The starting design is a helical minibinder of 89 residues that lies against a DUF4326 domain-containing protein. Its first helix runs along a largely nonpolar face of the target, its second helps hold the target's C-terminal tail, and the end of its third reaches the edge of the site.

Target sequence: MNRCRAVNLNKEPCDVVVMRPSKWGNPFPLRREEDREVVLDKYKNWLTEQIRTGNLTREDFKELEGKRLGCCCKPKLCHADILSYVANKLFEPSLDKLFDI

Starting design: SIEKEFKRLAKKAIPLVKELMLLKLLIELIPDEEKEFKKTLEEFDKQLKEFLEIFIRYYIKGEPPTKKDIKKLKKLIKEFEKNIKILRK

All structures here, and every rise or fall in binding, come from computation and have not been checked by experiment.

On binder helix 1, L22 sits among target I51, R58, F61 and L90, with binder L25 and L26 covering the surface alongside. Binder I14, V17, F51, L52 and F55 gather around F99 in the target's tail. At the other end, binder E33, L87 and R88 meet target R52. Each variant is made from the best design so far and compared with it, and its substitutions are kept only if it takes that place.

With I60L, on helix 2, predicted binding is essentially unchanged. Leucine rests against target L98 as isoleucine does, suggesting that either shape of aliphatic side chain serves here. A backbone hydrogen bond between binder K18 and target R58 disappears at no evident cost.

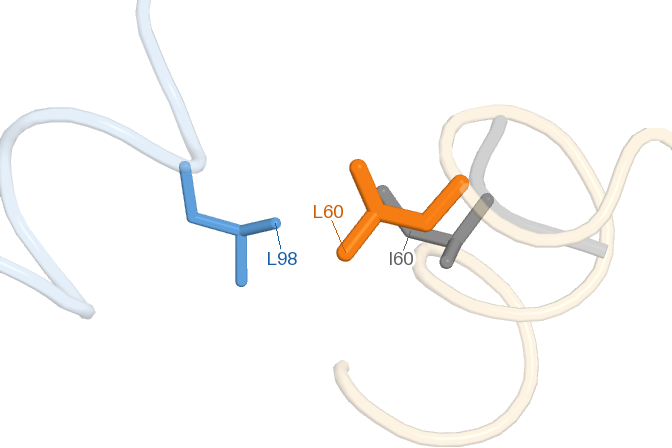
I60L beside target L98, with the old side chain in gray, the new one in orange and the target in blue. Throughout, dashed lines are the polar contacts of just the one model drawn; only those that persist from model to model count as bonds in the text.

F55V, also on helix 2, leaves the modelled interaction about as strong as before. The phenylalanine spans target L98, F99 and I101, whereas the shorter valine reaches only L98. Target F99 loses binder F51 and L52 but gains M21, so the tail may compensate by settling differently.

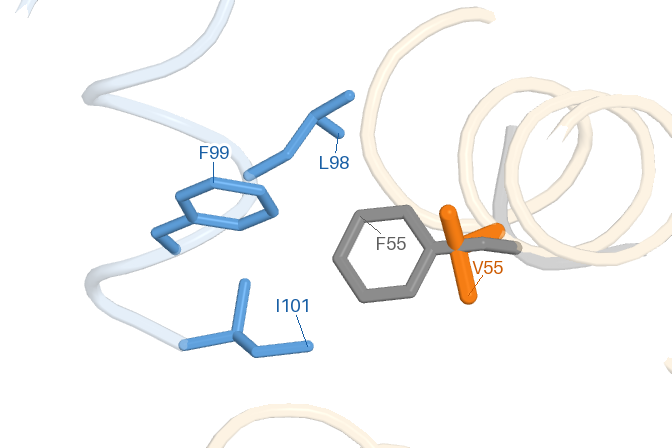
F55V with target L98, F99 and I101.

K18R, on helix 1, is predicted to boost binding and is carried forward. Like lysine, arginine lies against target R58 and F99, close to the positive charge of R58. It gives up the backbone hydrogen bond with R58, but forms salt bridges with target D96 and D100 and a hydrogen bond to the D96 backbone. Its broad guanidinium group suits such an acidic patch, which may contribute to the gain.

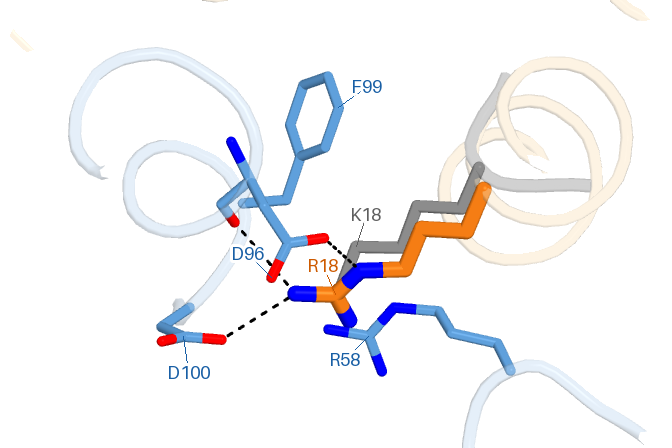
K18R among target R58, D96, F99 and D100.

With L23F/L26A, both on helix 1, the modelled interaction gets much stronger, and this becomes the best design so far. Binder L23 only grazes target I51 and R52, while phenylalanine lies against both. Alanine at 26 loses target L47, keeps T48 and I51, and makes a backbone hydrogen bond with T48. Binder L22 gains target T57, and target R52 gains binder I27 while losing R88. A larger and a smaller side chain may together seat the helix better, but their shares cannot be separated.

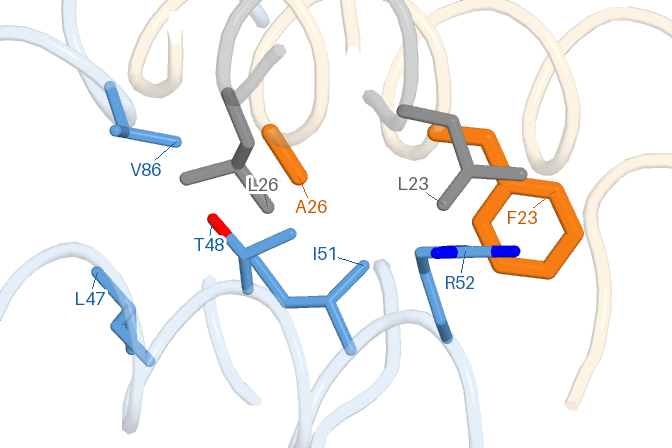
L23F and L26A with target L47, T48, I51, R52 and V86.

Predicted binding is greatly reduced by E33L/L87D, on helices 2 and 3. Leucine cannot keep the glutamate's salt bridge to target R52 and only brushes T48 and R52. Aspartate at 87 retains the backbone hydrogen bond to R52, yet binder F23 and I27 lose that arginine, and binder K89 loses its backbone hydrogen bond to it. The surroundings of R52 seem to loosen, and either substitution could be responsible.

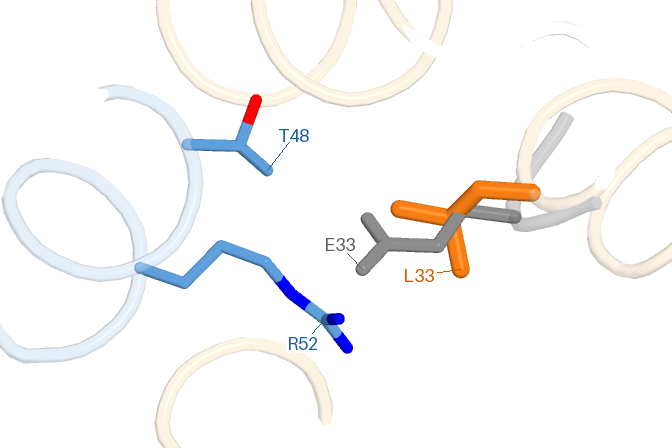
E33L near target T48 and R52.

The modelled interface deteriorates sharply with L22Y/I30V. Binder L22 fits among target I51, T57, F61 and L90. Tyrosine keeps these neighbours, adds R58 and hydrogen-bonds to the backbone of target L56 and T57. Valine, in the loop after helix 1, keeps target K44 and N45 but loses T48. Farther away, target R52 loses its salt bridge with binder E33 and its backbone hydrogen bond with binder K89, so the local additions may come at the expense of the overall fit.

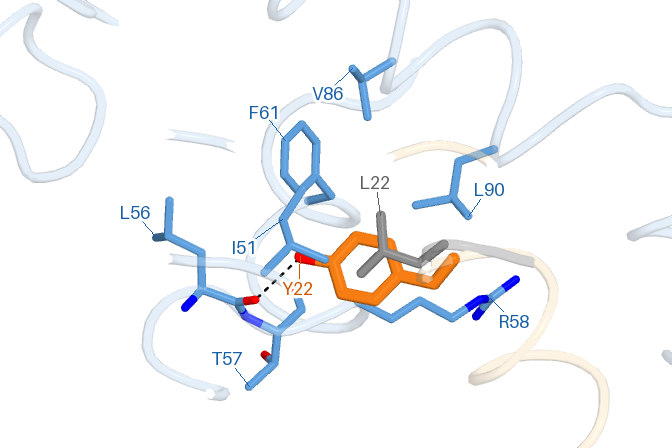
L22Y amid target I51, L56, T57, R58, F61 and L90.

L22Q/F37Q is predicted to diminish binding severely. It puts polar amides in place of the leucine in the target's I51, F61 and L90 pocket and a helix 2 phenylalanine that leans on target R52. The variant cannot be placed reliably on the target, so its contacts are unknown. Burying an amide without hydrogen-bond partners is generally costly, which is one plausible explanation.

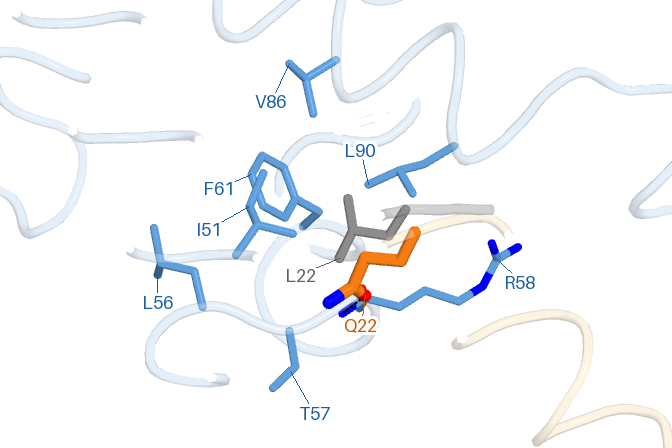
L22Q with target I51, T57, F61, V86 and L90.

L87K alone makes the modelled interaction far weaker. The backbone hydrogen bond from position 87 to target R52 survives, but R52 loses its packing with binder F23 and I27 and its salt bridge with E33. Since the variant with aspartate here also fares badly, the sign of the charge is probably not the main issue. The leucine more likely helps organize the binder around R52.

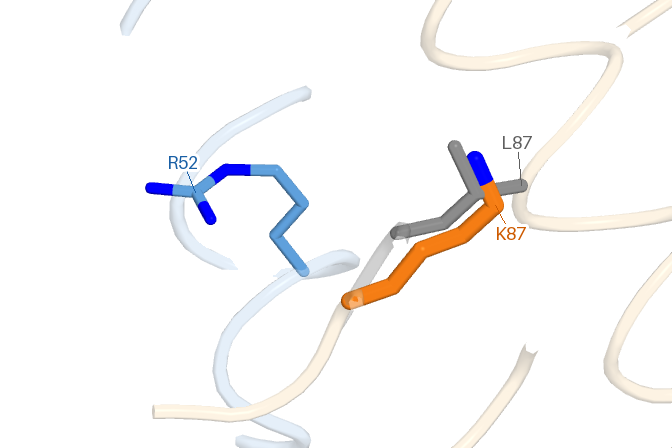
L87K next to target R52.

With R18L/M21A/L22W, all on helix 1, predicted binding is greatly reduced. The substitutions remove the charge that pairs with target D96 and D100, shorten the side chain that touches target L95, and put a bulky indole where leucine fits beside target F61. No dependable arrangement of the complex emerges. Crowding of the pocket is possible, but the loss cannot be assigned to one change.

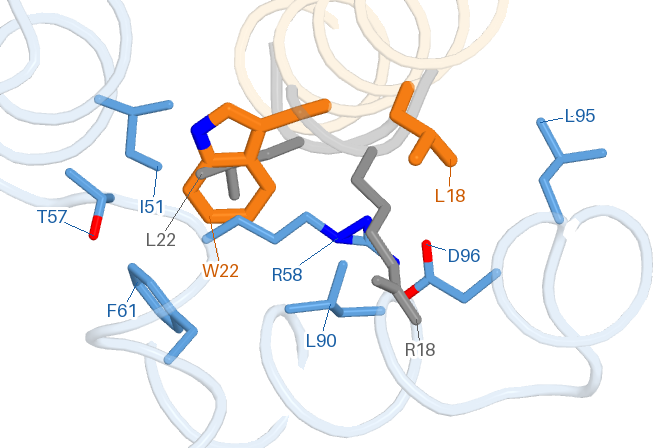
L22W and R18L with target I51, R58, F61, L90, L95 and D96.

I56T, on helix 2, makes no appreciable difference to predicted binding. Isoleucine rests on target L98, which the smaller, more polar threonine hardly reaches, and binder I27 also slips off target R52. As with the changes at 55 and 60, this side of the tail appears undemanding.

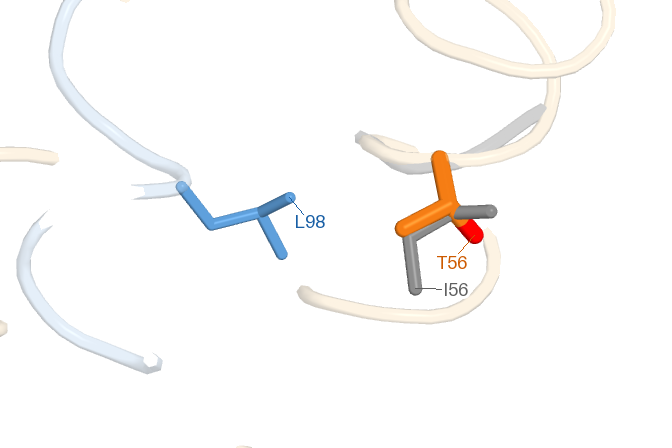
I56T beside target L98.

Predicted binding is likewise about unchanged with R18N, so arginine stays. Asparagine touches only target R58, giving up F99 and the bonds to D96 and D100, while other binder contacts with target L95 and I101 also lapse. The salt bridges thus appear dispensable, despite the advantage of arginine over lysine. Removing a positive charge beside target R58 may offset their loss.

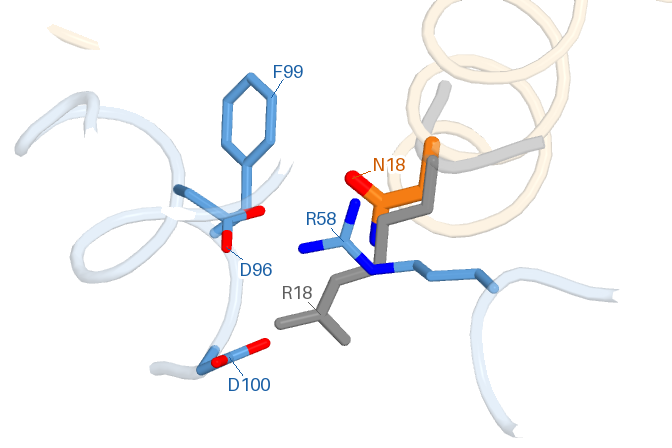
R18N with target R58, D96, F99 and D100.

The modelled interface improves with I30V alone, and the substitution is kept. Valine, one carbon smaller, holds target K44 and N45 and lets go of T48. Neighbouring binder L29 gains target K44 and I82, suggesting that a smaller loop residue lets the end of helix 1 settle closer. The result also points to tyrosine as the damaging part of L22Y/I30V.

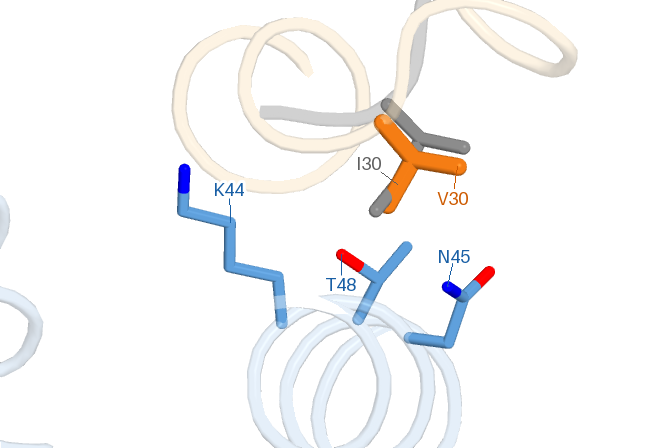
I30V against target K44, N45 and T48.

I27E/E33D/L87Y, with one substitution on each helix, is predicted to diminish binding greatly. All three original residues engage target R52: I27 by packing, E33 by a salt bridge and L87 through a backbone hydrogen bond. Neither new carboxylate finds a stable partner on the target, and tyrosine lies against R52 without the hydrogen bond. Binder F23 loses R52 too. Placing acids near an arginine evidently does not ensure that they pair with it.

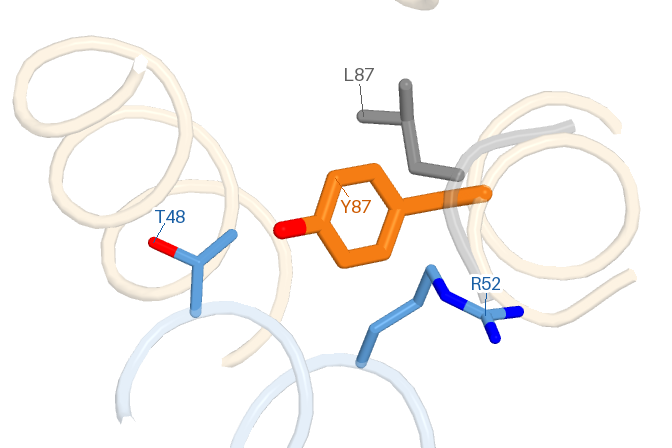
L87Y with target T48 and R52.

With I27Q, the modelled interaction gets much weaker. Glutamine trades nonpolar packing on target R52 for a hydrogen bond, and the arginine's salt bridge moves from binder E33 to D32. Binder A26 loses its backbone hydrogen bond with target T48, and binder L29 leaves target Y85 and gains T48. The isoleucine probably helps hold R52 and the helix end in a favorable arrangement that a polar contact does not preserve.

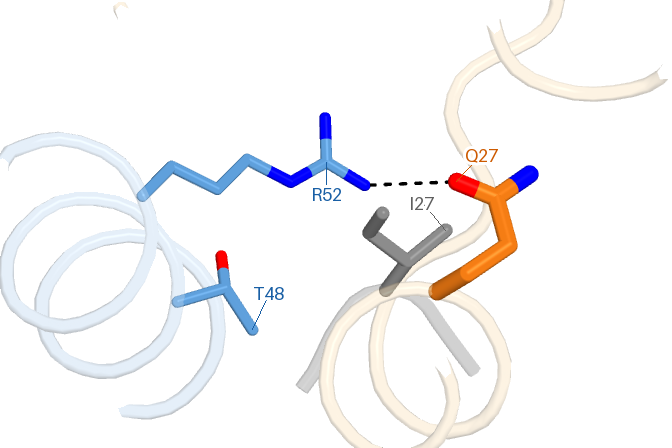
I27Q near target T48 and R52.

Predicted binding is reduced by F23L/K89Q. Leucine at 23 still contacts target I51 and R52. The larger visible change is at the binder's C terminus, where K89 lies along target E49, R52 and T53, with a salt bridge to E49 and a main-chain hydrogen bond to R52. Glutamine merely skims R52, and binder I27 loses it as well. New hydrogen bonds from binder R88 to the backbone of target I51 and R52 apparently do not compensate.

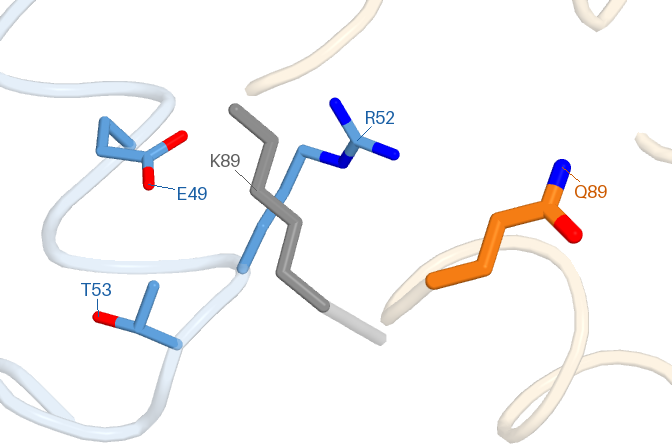
Binder K89Q with target E49, R52 and T53.

F23L/L25I/E33L makes the modelled interaction stronger, and all three substitutions are carried forward. Leucine at 23 keeps target I51 and R52. On helix 1, isoleucine at 25 adds target V86 to the contacts with target K89 and L90, and binder V30 gains target T48. Leucine at 33 gives up the salt bridge to R52 and scarcely meets the target. Better nonpolar fit may explain the gain, though no substitution is isolated. The tolerance of E33L here casts more suspicion on L87D in the earlier pair.

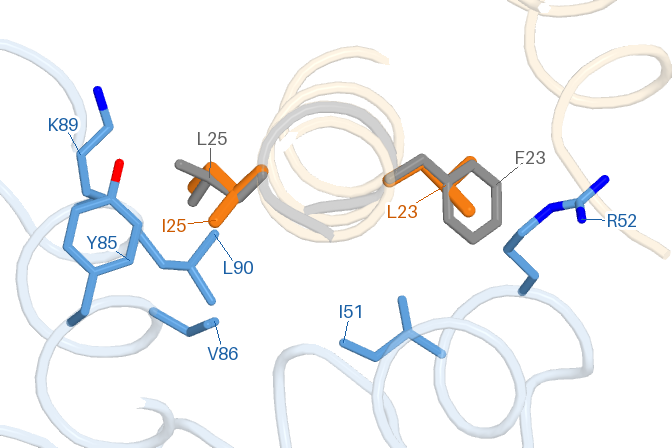
L25I and F23L with target I51, R52, Y85, V86, K89 and L90.

F37H/K89Q leaves predicted binding roughly level and is not kept. Histidine has only a glancing contact with target R52, where phenylalanine packs, and glutamine again forfeits the lysine's bonds to target E49 and R52. Meanwhile binder L33 moves onto R52, L22 gains target R58 and I56 gains target L98. Leucine at 33 may cover for the losses, so the value of the terminal lysine seems to depend on its surroundings.

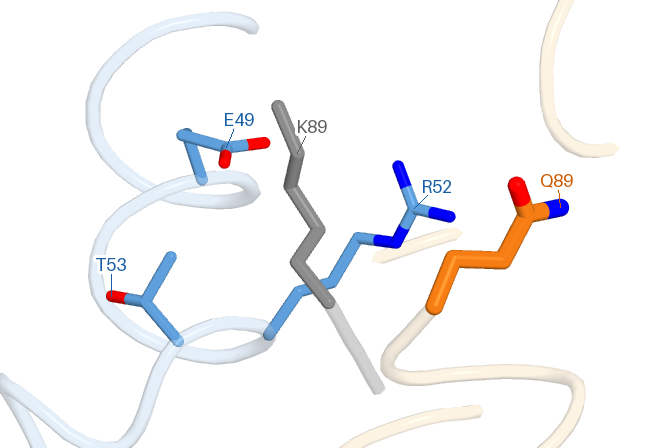
Binder K89Q beside target E49, R52 and T53.

With L23E/L52F/K89E, the modelled interface deteriorates sharply. On helix 2, phenylalanine at 52 keeps the leucine's contacts with target L95 and F99. Glutamate at 23 largely withdraws from target I51 and R52. Glutamate at 89 keeps the main-chain hydrogen bond and forms a salt bridge with R52, but now faces the like charge of target E49. Lost packing and repulsion are both plausible causes.

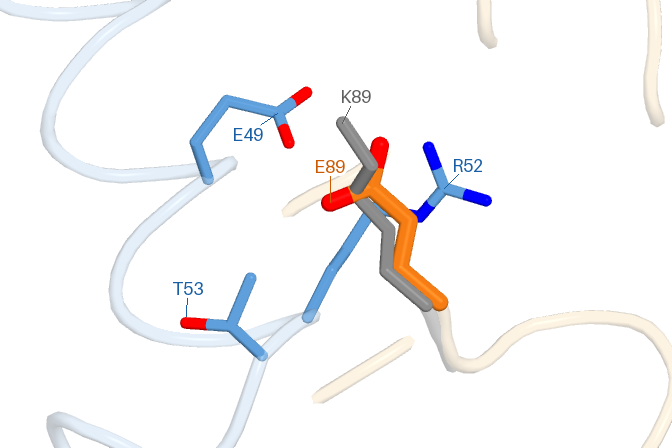
Binder K89E among target E49, R52 and T53.

The best design overall is the one reached with F23L/L25I/E33L. It differs from the start by K18R/L25I/L26A/I30V/E33L, position 23 having returned to leucine. Its predicted binding is much improved over the start, and its interface is modelled with confidence.

Final design: SIEKEFKRLAKKAIPLVRELMLLKIAIELVPDLEKEFKKTLEEFDKQLKEFLEIFIRYYIKGEPPTKKDIKKLKKLIKEFEKNIKILRK

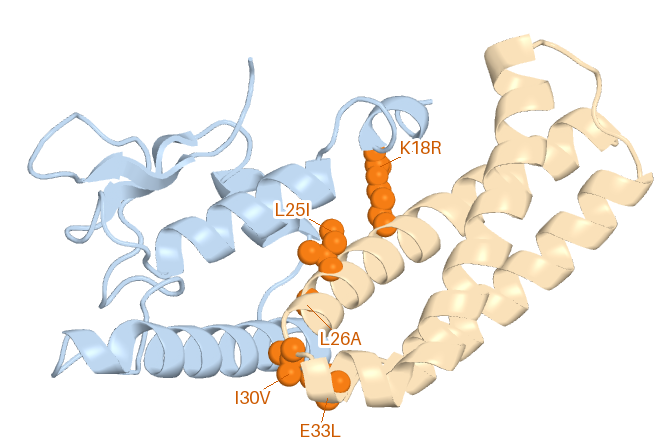
The whole final complex, with the target in pale blue, the binder in pale orange and the side chains that differ from the start as orange spheres.

Against this target, the predictions favor a first helix with a nonpolar face of carefully matched size. Binder position 22 suits leucine, in the pocket of target I51, T57, F61 and L90. Tyrosine is strongly disfavored there, as are the combinations containing glutamine or tryptophan. Valine is preferred to isoleucine at 30, while isoleucine at 25 and alanine at 26 belong to favorable combinations.

Around target R52, the predictions favor nonpolar binder side chains: leucine or phenylalanine at 23, isoleucine at 27 and leucine at 87. Polar or charged replacements at these positions are best avoided, even when they offer the arginine a hydrogen bond, and the salt bridge from binder position 33 can be spared. Lysine at binder position 89 complements target E49, though it is not always needed.

The target's tail takes a nonpolar cradle around F99 and tolerates the substitutions tried at binder positions 55, 56 and 60. Beside it, at binder position 18, arginine is favored over lysine, with asparagine about as good. Predicted binding is forgiving at this end, and depends far more on fitting the leucine pocket and preserving the packing around target R52.